Mutating a minibinder against a response regulatory domain from Candidatus Omnitrophota

The surface covered by the binder ran across helices, strands and loops of the target, with hydrophobic side chains lying among acidic and basic ones. The target was a response regulatory domain-containing protein from Candidatus Omnitrophota, possibly just one domain of it, and the binder was a 91-residue minibinder. All structures and outcomes here were computed, and none was measured in an assay.

Target sequence: MMPMMDQEEGGGSKIKSILIIDDEKDILDSLSGYLERNGYDVEAADNGAEGLRLVRDRRPDLVILDLMLPDIDGSDIAARLLEDPLTSRIPIIFLTSIVRKSEQLKPRRVTKRCVVAKPCSPAEILGRVRSIIGPPRVS

Starting binder: QEEKAIKILKVLIRALERAKNEELRAILLEIMALVFANYDKKNIKKLLKIIKEHVKKLSKEARKEFFEVLKDVLKNRFDDKDIKEIIKALQ

Computed backbone of the complex, before any changes:
């Protein structure tokens, strides 16, 4: 049977994709659903090995990564993504559970990377996503 | 609260020791700064005493970067005299 899921080559019809790597199921489910309702194509991984595989296989437009994964493999994931030429340009939002609820440090530079404190609302994450990769459609 | 921050800082310091990529090091240092910016001013010296051993295990380059970020963060919450005392306590 013929698939009609052919993507257009470039242009404004392509949906930007997000991969979330976080071992907390409730966060994965709620954030994925929220970002999907706001138009992004979202996949989730609950461990580092699957996350790395999906980044390489899918080449998402953005990765949301929890650095405080069980067994402390979040920083190893980040290192592998940044060192591999195939994935090194993918922007990353780092989630961490160690930050106060108030204001985070102002970015020292406009970058493709930022840090967001947990607990965080899906709306806060969406704001950061839009700031880094723009609206769900490529302009 | 205190025990969670200590665990997180130990993880971050270990990650900084292993990080070879400059951008990852910058991200790890930024996260460390957020821990200190959000920590109770009254208890920050106690936290520093606990992590001193891990800070000493950093490479010379990583330790220099850590102190630069730490000074930057502490300027918002501490006067210069306290900052000097805190930095000296980690060396």
């Amino acid at each position: 049977m013929m698939p009609m899921m052919d993507q257009e080559e470039g242009g404004g019809s392509k949906i930007k994709s997000i991969l979330i790597i976080d071992d907390e199921k409730d966060i994965l489910d709620s954030l994925s659903g929220y970002l999907e309702r706001n138009g992004y194509d979202v996949e989730a991984a609950d461990n580092g090995a699957e996350g790395l595989r999906l980044v390489r296989d899918r080449r998402p437009d953005l990765v949301i990564l929890d650095l405080m994964l069980p067994d402390i493999d979040g920083s190893d994931i980040a290192a592998r993504l940044l060192e591999d030429p195939l994935t090194s340009r993918i922007p990353i939002i780092f989630l961490t559970s160690i930050v106060r609820k108030s204001e985070q440090l102002k970015p020292r530079r406009v970058t493709k990377r930022c840090v967001v404190a947990k607990p965080c609302s899906p709306a806060e994450i969406l704001g950061r996503v839009r700031s880094i990769i723009g609206p769900p459609r490529v302009s | 609260q205190e025990e969670k921050a200590i665990k997180i800082l130990k993880v971050l310091i270990r990650a900084l020791e292993r990080a070879k990529n400059e951008e990852l090091r910058a991200i790890l240092l930024e996260i460390m700064a957020l821990v200190f910016a959000n920590y109770d001013k009254k208890n920050i010296k106690k936290l520093l005493k606990i992590i001193k051993e891990h800070v000493k295990k950093l490479s010379k380059e990583a330790r220099k970067e850590f102190f630069e970020v730490l000074k930057d963060v502490l300027k918002n919450r501490f006067d210069d005299k306290d900052i000097k005392e805190i930095i000296k306590a980690l060396q």

Each trial mutated the current lead, initially the starting binder, and was compared with it.

Trial 1. With I8L in the first helix and E23L and L34Q in the second, the binder was predicted to grip the target about the same. Neither it nor the starting design had a reliable pose, so there were no contacts to interpret. The mutations were not kept.

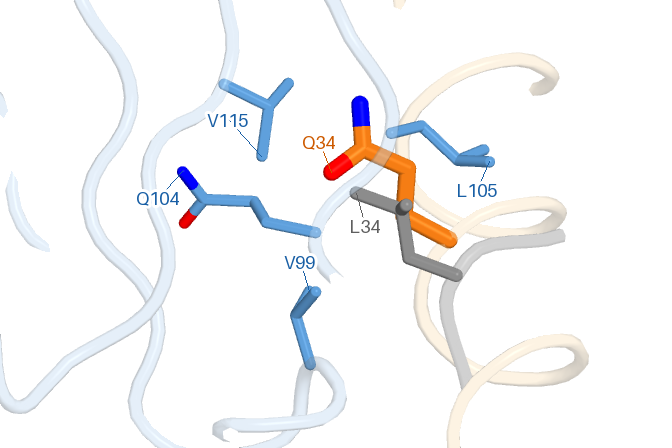
Binder mutation L34Q with target Val99, Gln104, Leu105 and Val115; close-ups show the old side chain in gray, the new one in orange and target residues in blue. In every panel, a dashed line is a polar contact in that particular model; only those that persist from model to model count as bonds in the text.

Trial 2. L28F, in the second helix, strengthened predicted binding. The model now placed the binder with confidence, with Phe28 resting against the target's Ser75 and Phe94. The broad aromatic ring may have given the helix a better seat, although the leucine version offered no dependable pose for comparison. This became the current lead.

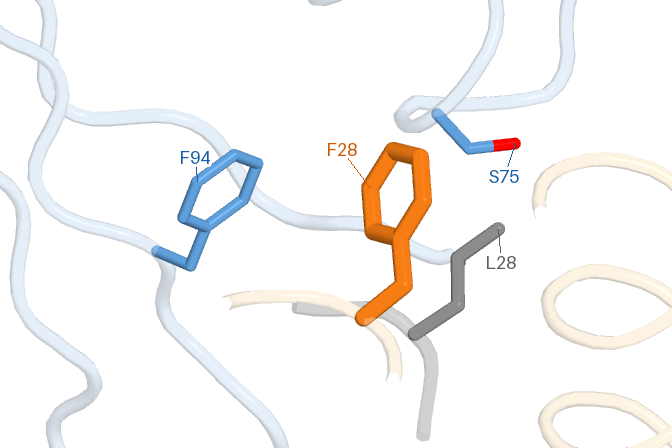
L28F beside target Ser75 and Phe94.

Trial 3. Variant I8E behaved in the model as an improved binder. Ile8 had lain against the target's Leu67, Met68 and Ile98. Glu8 kept the first two contacts and added hydrogen bonds to target Thr96 and Ser97, including the serine's backbone. These apparently outweighed the like charge of nearby target Asp66. Salt bridges also formed from binder Lys4 to target Glu24 and from binder Arg18 to target Asp73. I8E was carried forward.

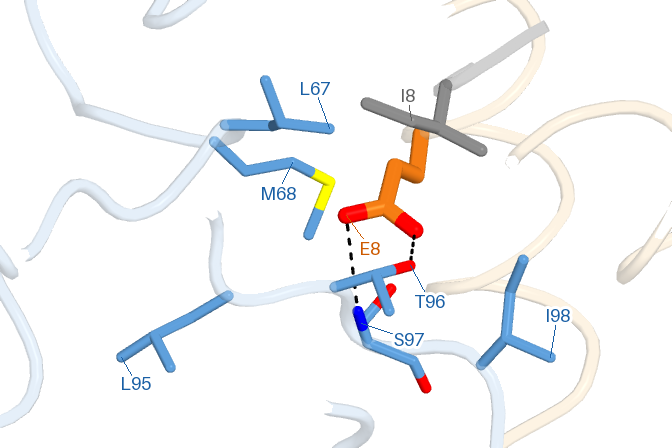
I8E among target Leu67, Met68, Thr96, Ser97 and Ile98.

Trial 4. On this prediction, E8M would make binding weaker. Met8 still touched the target's Leu67 and Met68, but the hydrogen bonds disappeared, as did both new salt bridges. Like isoleucine, methionine offered packing without a strong hydrogen-bond acceptor, which suggested that this site wanted both. Glu8 stayed.

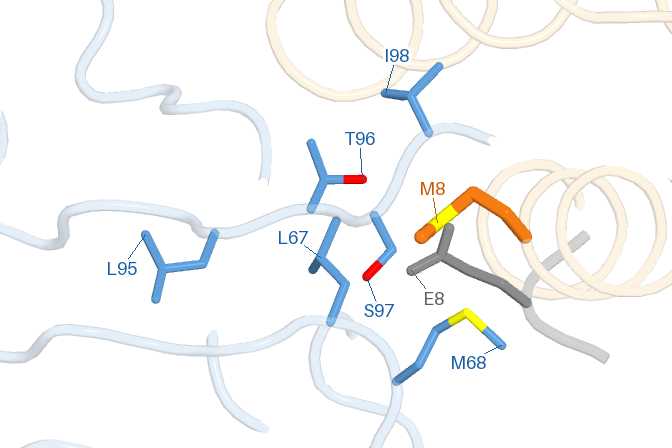
E8M among target Leu67, Met68, Thr96 and Ser97.

Trial 5. The variant with V11M, N21Q and I83T gained predicted affinity. In the first helix, Val11 had reached only target Asp73, whereas the longer, flexible Met11 also covered Leu67, Met68 and Ser75. Gln21, in a loop, brushed target Leu82 and Glu83, and position 83 of the binder stayed off the interface. Binder Leu34 picked up target Ile98, while Arg14 and Arg18 lost their salt bridges to target Asp73. Broader packing was a plausible cause, but this trial could not divide the credit. All three mutations entered the current lead.

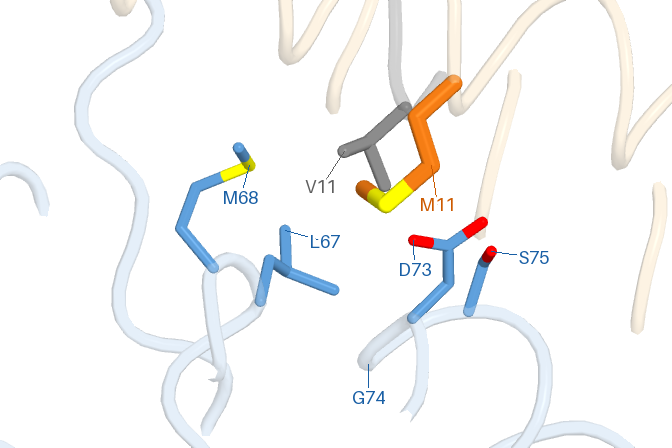
V11M with target Leu67, Met68, Asp73 and Ser75.

Trial 6. With L34Y, the binder was expected to grip the target worse. Leu34, in the second helix, had nestled against the target's Ile98, Val99 and Leu105. Tyr34 kept Leu105 and reached Val115 but left the other two, so the long, rigid side chain seemed a poorer fit for this aliphatic patch. Leucine was retained.

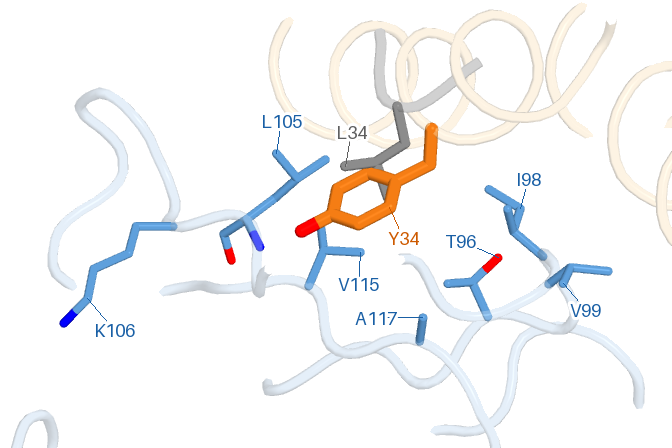
L34Y with target Ile98, Val99, Leu105 and Val115.

Trial 7. L9F, F28Y and Y39F together greatly weakened computed binding. Phe9 lost the contact that Leu9 had made with target Ile98. In the loop after the second helix, Phe39 lacked the hydroxyl that had bonded to the backbone of Ile98, and it also left target Val99. Tyr28 gained a hydrogen bond to the backbone of target Ser75, while binder Met11 withdrew from that serine and from target Met68. Losing two holds on Ile98 may have been costly, though no mutation was isolated. None was kept.

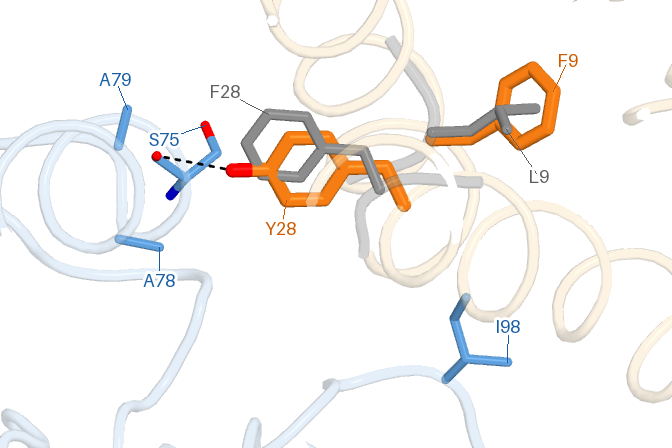
F28Y and L9F with target Ser75, Ala78, Ala79 and Ile98.

Trial 8. Variant N38R behaved as a compromised binder in the prediction. Asn38, in the second helix, had only grazed target Val99. Arg38 formed a salt bridge with the target's Glu103 and a hydrogen bond to its Ile98 backbone, but sat close to its positively charged Arg100. The pose shifted, separating binder Ile31 from target Leu67 and binder Leu34 from target Ile98. The new polar contacts probably did not repay the repulsion and lost packing, and Asn38 stayed.

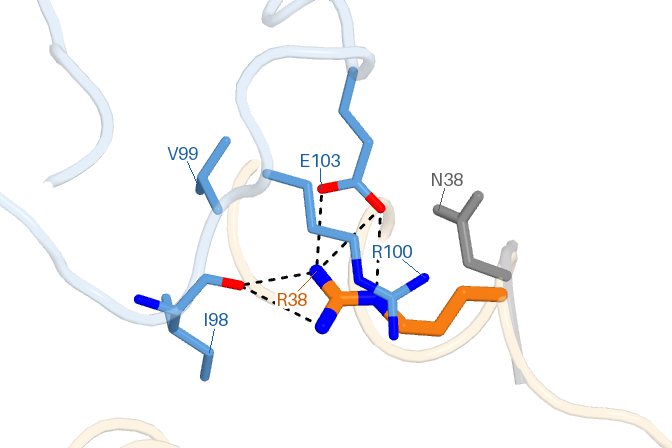
N38R with target Ile98, Val99, Arg100 and Glu103, with the old binder laid onto the new pose.

Trial 9. On this prediction, Q21N, a return to the starting residue, would make binding weaker. The shorter amide still skimmed target Glu83 but no longer reached Leu82, and binder Leu34 lost target Ile98. Such faint local contacts explained little, but the reversal indicated that Gln21 had contributed in trial 5. It was retained.

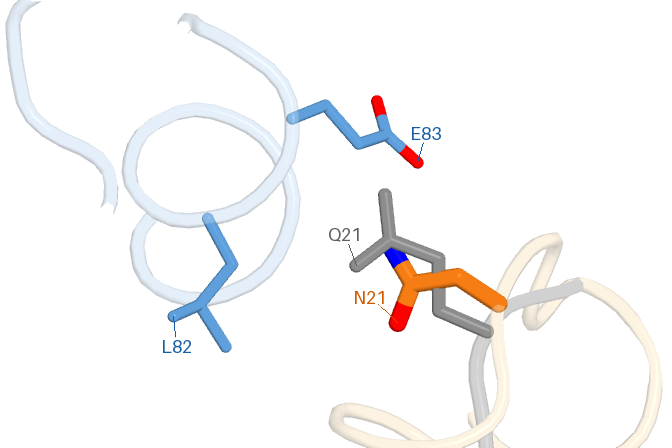
Q21N near target Leu82 and Glu83.

Trial 10. The I31S variant lost a great deal of predicted affinity. Ile31, midway along the second helix, had pressed against the target's Leu67 and Val115, which the small, polar serine scarcely reached. The binder moved, and its Leu34 came away from target Ile98 and Val99. Ile31 therefore appeared to be a hydrophobic anchor, and it stayed.

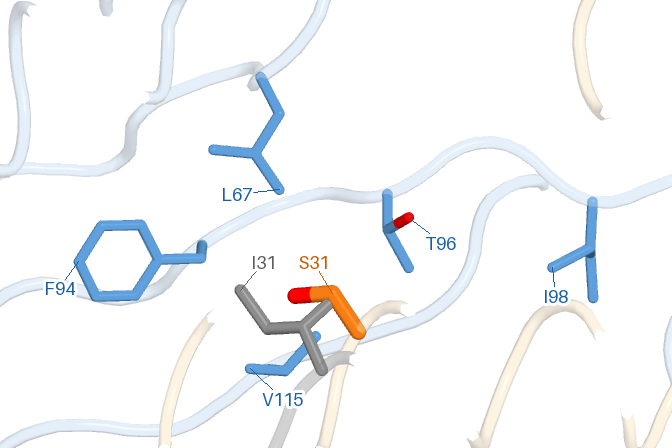
I31S among target Leu67, Phe94, Thr96, Ile98 and Val115.

Trial 11. With L12M, E23W and E30M, the modelled binder gripped the target far worse. Leu12 had only brushed target Ile98. Glu23 had touched target Thr111 and paired with Arg113, while Glu30 had bonded to the backbone of target Arg108 and lain against Val110. Replacing both acids with hydrophobic residues may have suited this basic stretch poorly, but the variant had no trustworthy pose from which to tell. It was discarded.

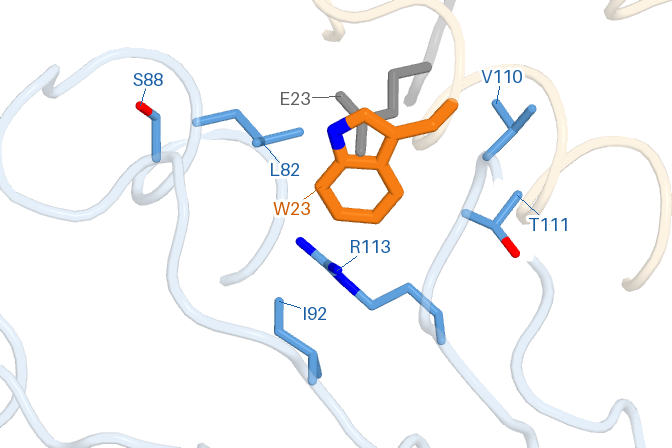
E23W with target Leu82, Val110, Thr111 and Arg113.

Trial 12. Q21N, E23D and L34Y together weakened predicted binding. Neither Asn21 nor Asp23 held a steady contact, so the salt bridge to target Arg113 was gone despite the conserved charge. Tyr34 reached the target's Thr96, Val115 and Ala117, bonding to the alanine's backbone, but again left Ile98 and Val99. Since Q21N and L34Y had each scored worse alone, the effect of E23D remained unknown. The current lead stood.

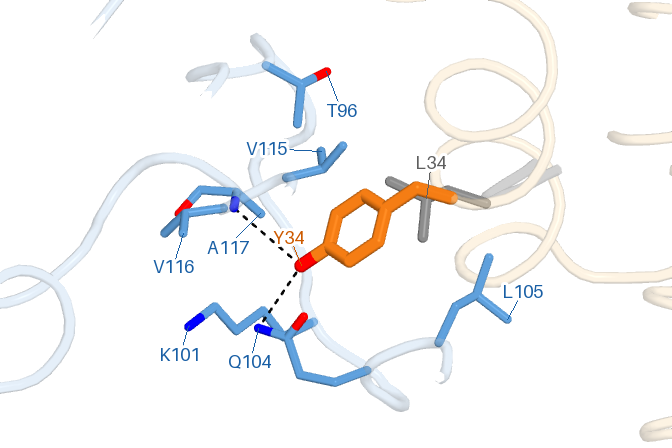
L34Y with target Thr96, Leu105, Val115 and Ala117.

Trial 13. Variant A5G behaved in the model as a poorer binder. The methyl group of Ala5, in the first helix, had sat against target Ile98, whereas glycine made only glancing contact there and at Ser97. Glycine also tends to destabilize helices. Either effect could have outweighed a new hydrogen bond from binder Glu8 to the target's Ile98 backbone. Ala5 was kept.

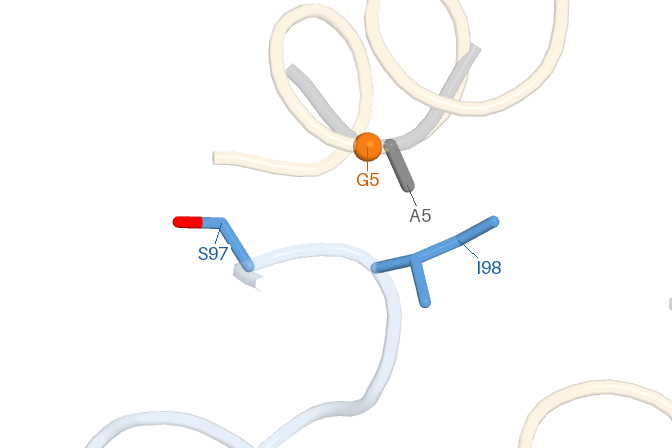
A5G beside target Ser97 and Ile98.

Trial 14. On this prediction, K7E, E23R and A26E together would make binding stronger. Glu7, like the lysine before it, only skimmed target Met68. Arg23 gave up target Thr111 and Arg113 for a light touch on Leu82, and Glu26 traded target Val110 for a faint contact with Lys112. These contacts did not explain the gain. However, the pose shifted, bringing binder Lys4 onto target Ser97 and binder Leu24 onto target Ala78, and restoring the salt bridge from binder Arg14 to target Asp73. The three mutations were carried forward as a set.

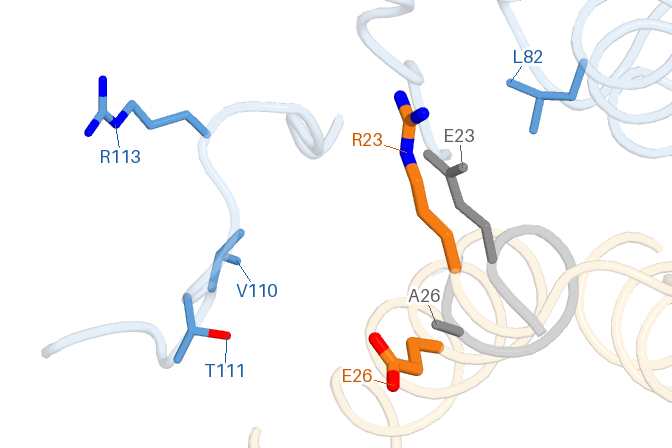
E23R and A26E with target Leu82, Val110, Thr111 and Arg113.

Trial 15. The variant with K4N, L34Y and N38R lost much of its computed affinity. In the first helix, Asn4 lacked the lysine's salt bridge to target Glu24 and its packing on Met68. Tyr34 left target Ile98 and Val110 for Thr96, Leu105, Val115 and Ala117. Asn38 had rested on target Gln104 and Arg108 in the current lead, but Arg38 made only fleeting contacts. Each mutation removed an existing interaction, so their shares could not be separated. None was adopted.

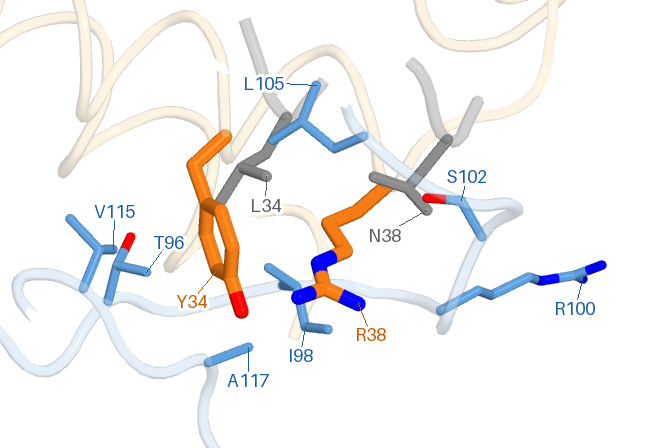
N38R and L34Y with target Thr96, Ile98, Arg100, Leu105, Val115 and Ala117.

Trial 16. With L34Y alone, the binder was predicted to grip the target far worse. The tyrosine exchanged target Ile98 and Val110 for Leu105, Pro107 and Val115. The pose moved, and binder Leu24, Ile27 and Glu30 lost target Ala78, Cys114 and Lys112, respectively. Every Tyr34 variant had lost this position's contact with target Ile98, supporting the inference that leucine fitted the site better. Leu34 stayed.

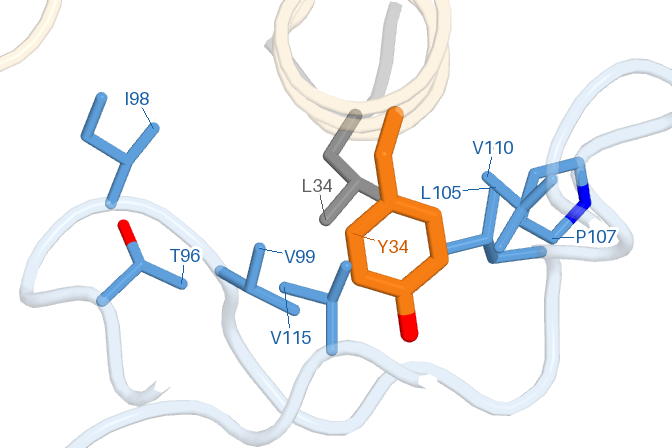
L34Y with target Ile98, Leu105, Pro107, Val110 and Val115.

The best design overall came from trial 14 and carried K7E, I8E, V11M, N21Q, E23R, A26E, L28F and I83T. Its predicted binding was far better than that of the start, and its interface was modelled with confidence.

Final binder: QEEKAIEELKMLIRALERAKQERLREIFLEIMALVFANYDKKNIKKLLKIIKEHVKKLSKEARKEFFEVLKDVLKNRFDDKDTKEIIKALQ

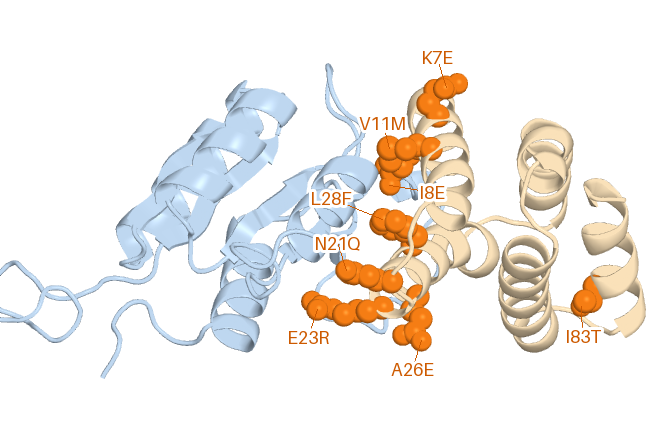
The final complex, with the target in pale blue, the binder in pale orange and the side chains that differ from the start as orange spheres.

For this target, the predictions favored a hydrophobic center supplied by the binder's first two helices. Binder Ala5, Leu9, Ile31, Leu34 and Val35 surrounded target Ile98, and the hydroxyl of binder Tyr39 bonded to its backbone. Single mutations supported a large hydrophobic residue at binder position 31, leucine at 34, alanine at 5, phenylalanine at 28 against target Ser75, and glutamine at 21 by target Leu82. Position 8 favored glutamate, which both packed on target Leu67 and Met68 and bonded to Thr96 and Ser97. Binder Met11 covered the same hydrophobic pair, though it was never tested alone.

Around that center, binder Lys4, Arg14 and Arg18 paired with target Glu24, Asp73 and Asp76, and binder Glu30 bonded to target Thr111, but their individual worth was not established. The predictions disfavored serine at 31, glycine at 5, a purely hydrophobic residue at 8, tyrosine at 34 and arginine at 38. The last two showed that extra contacts could come with weaker predicted binding when packing around target Ile98 was lost.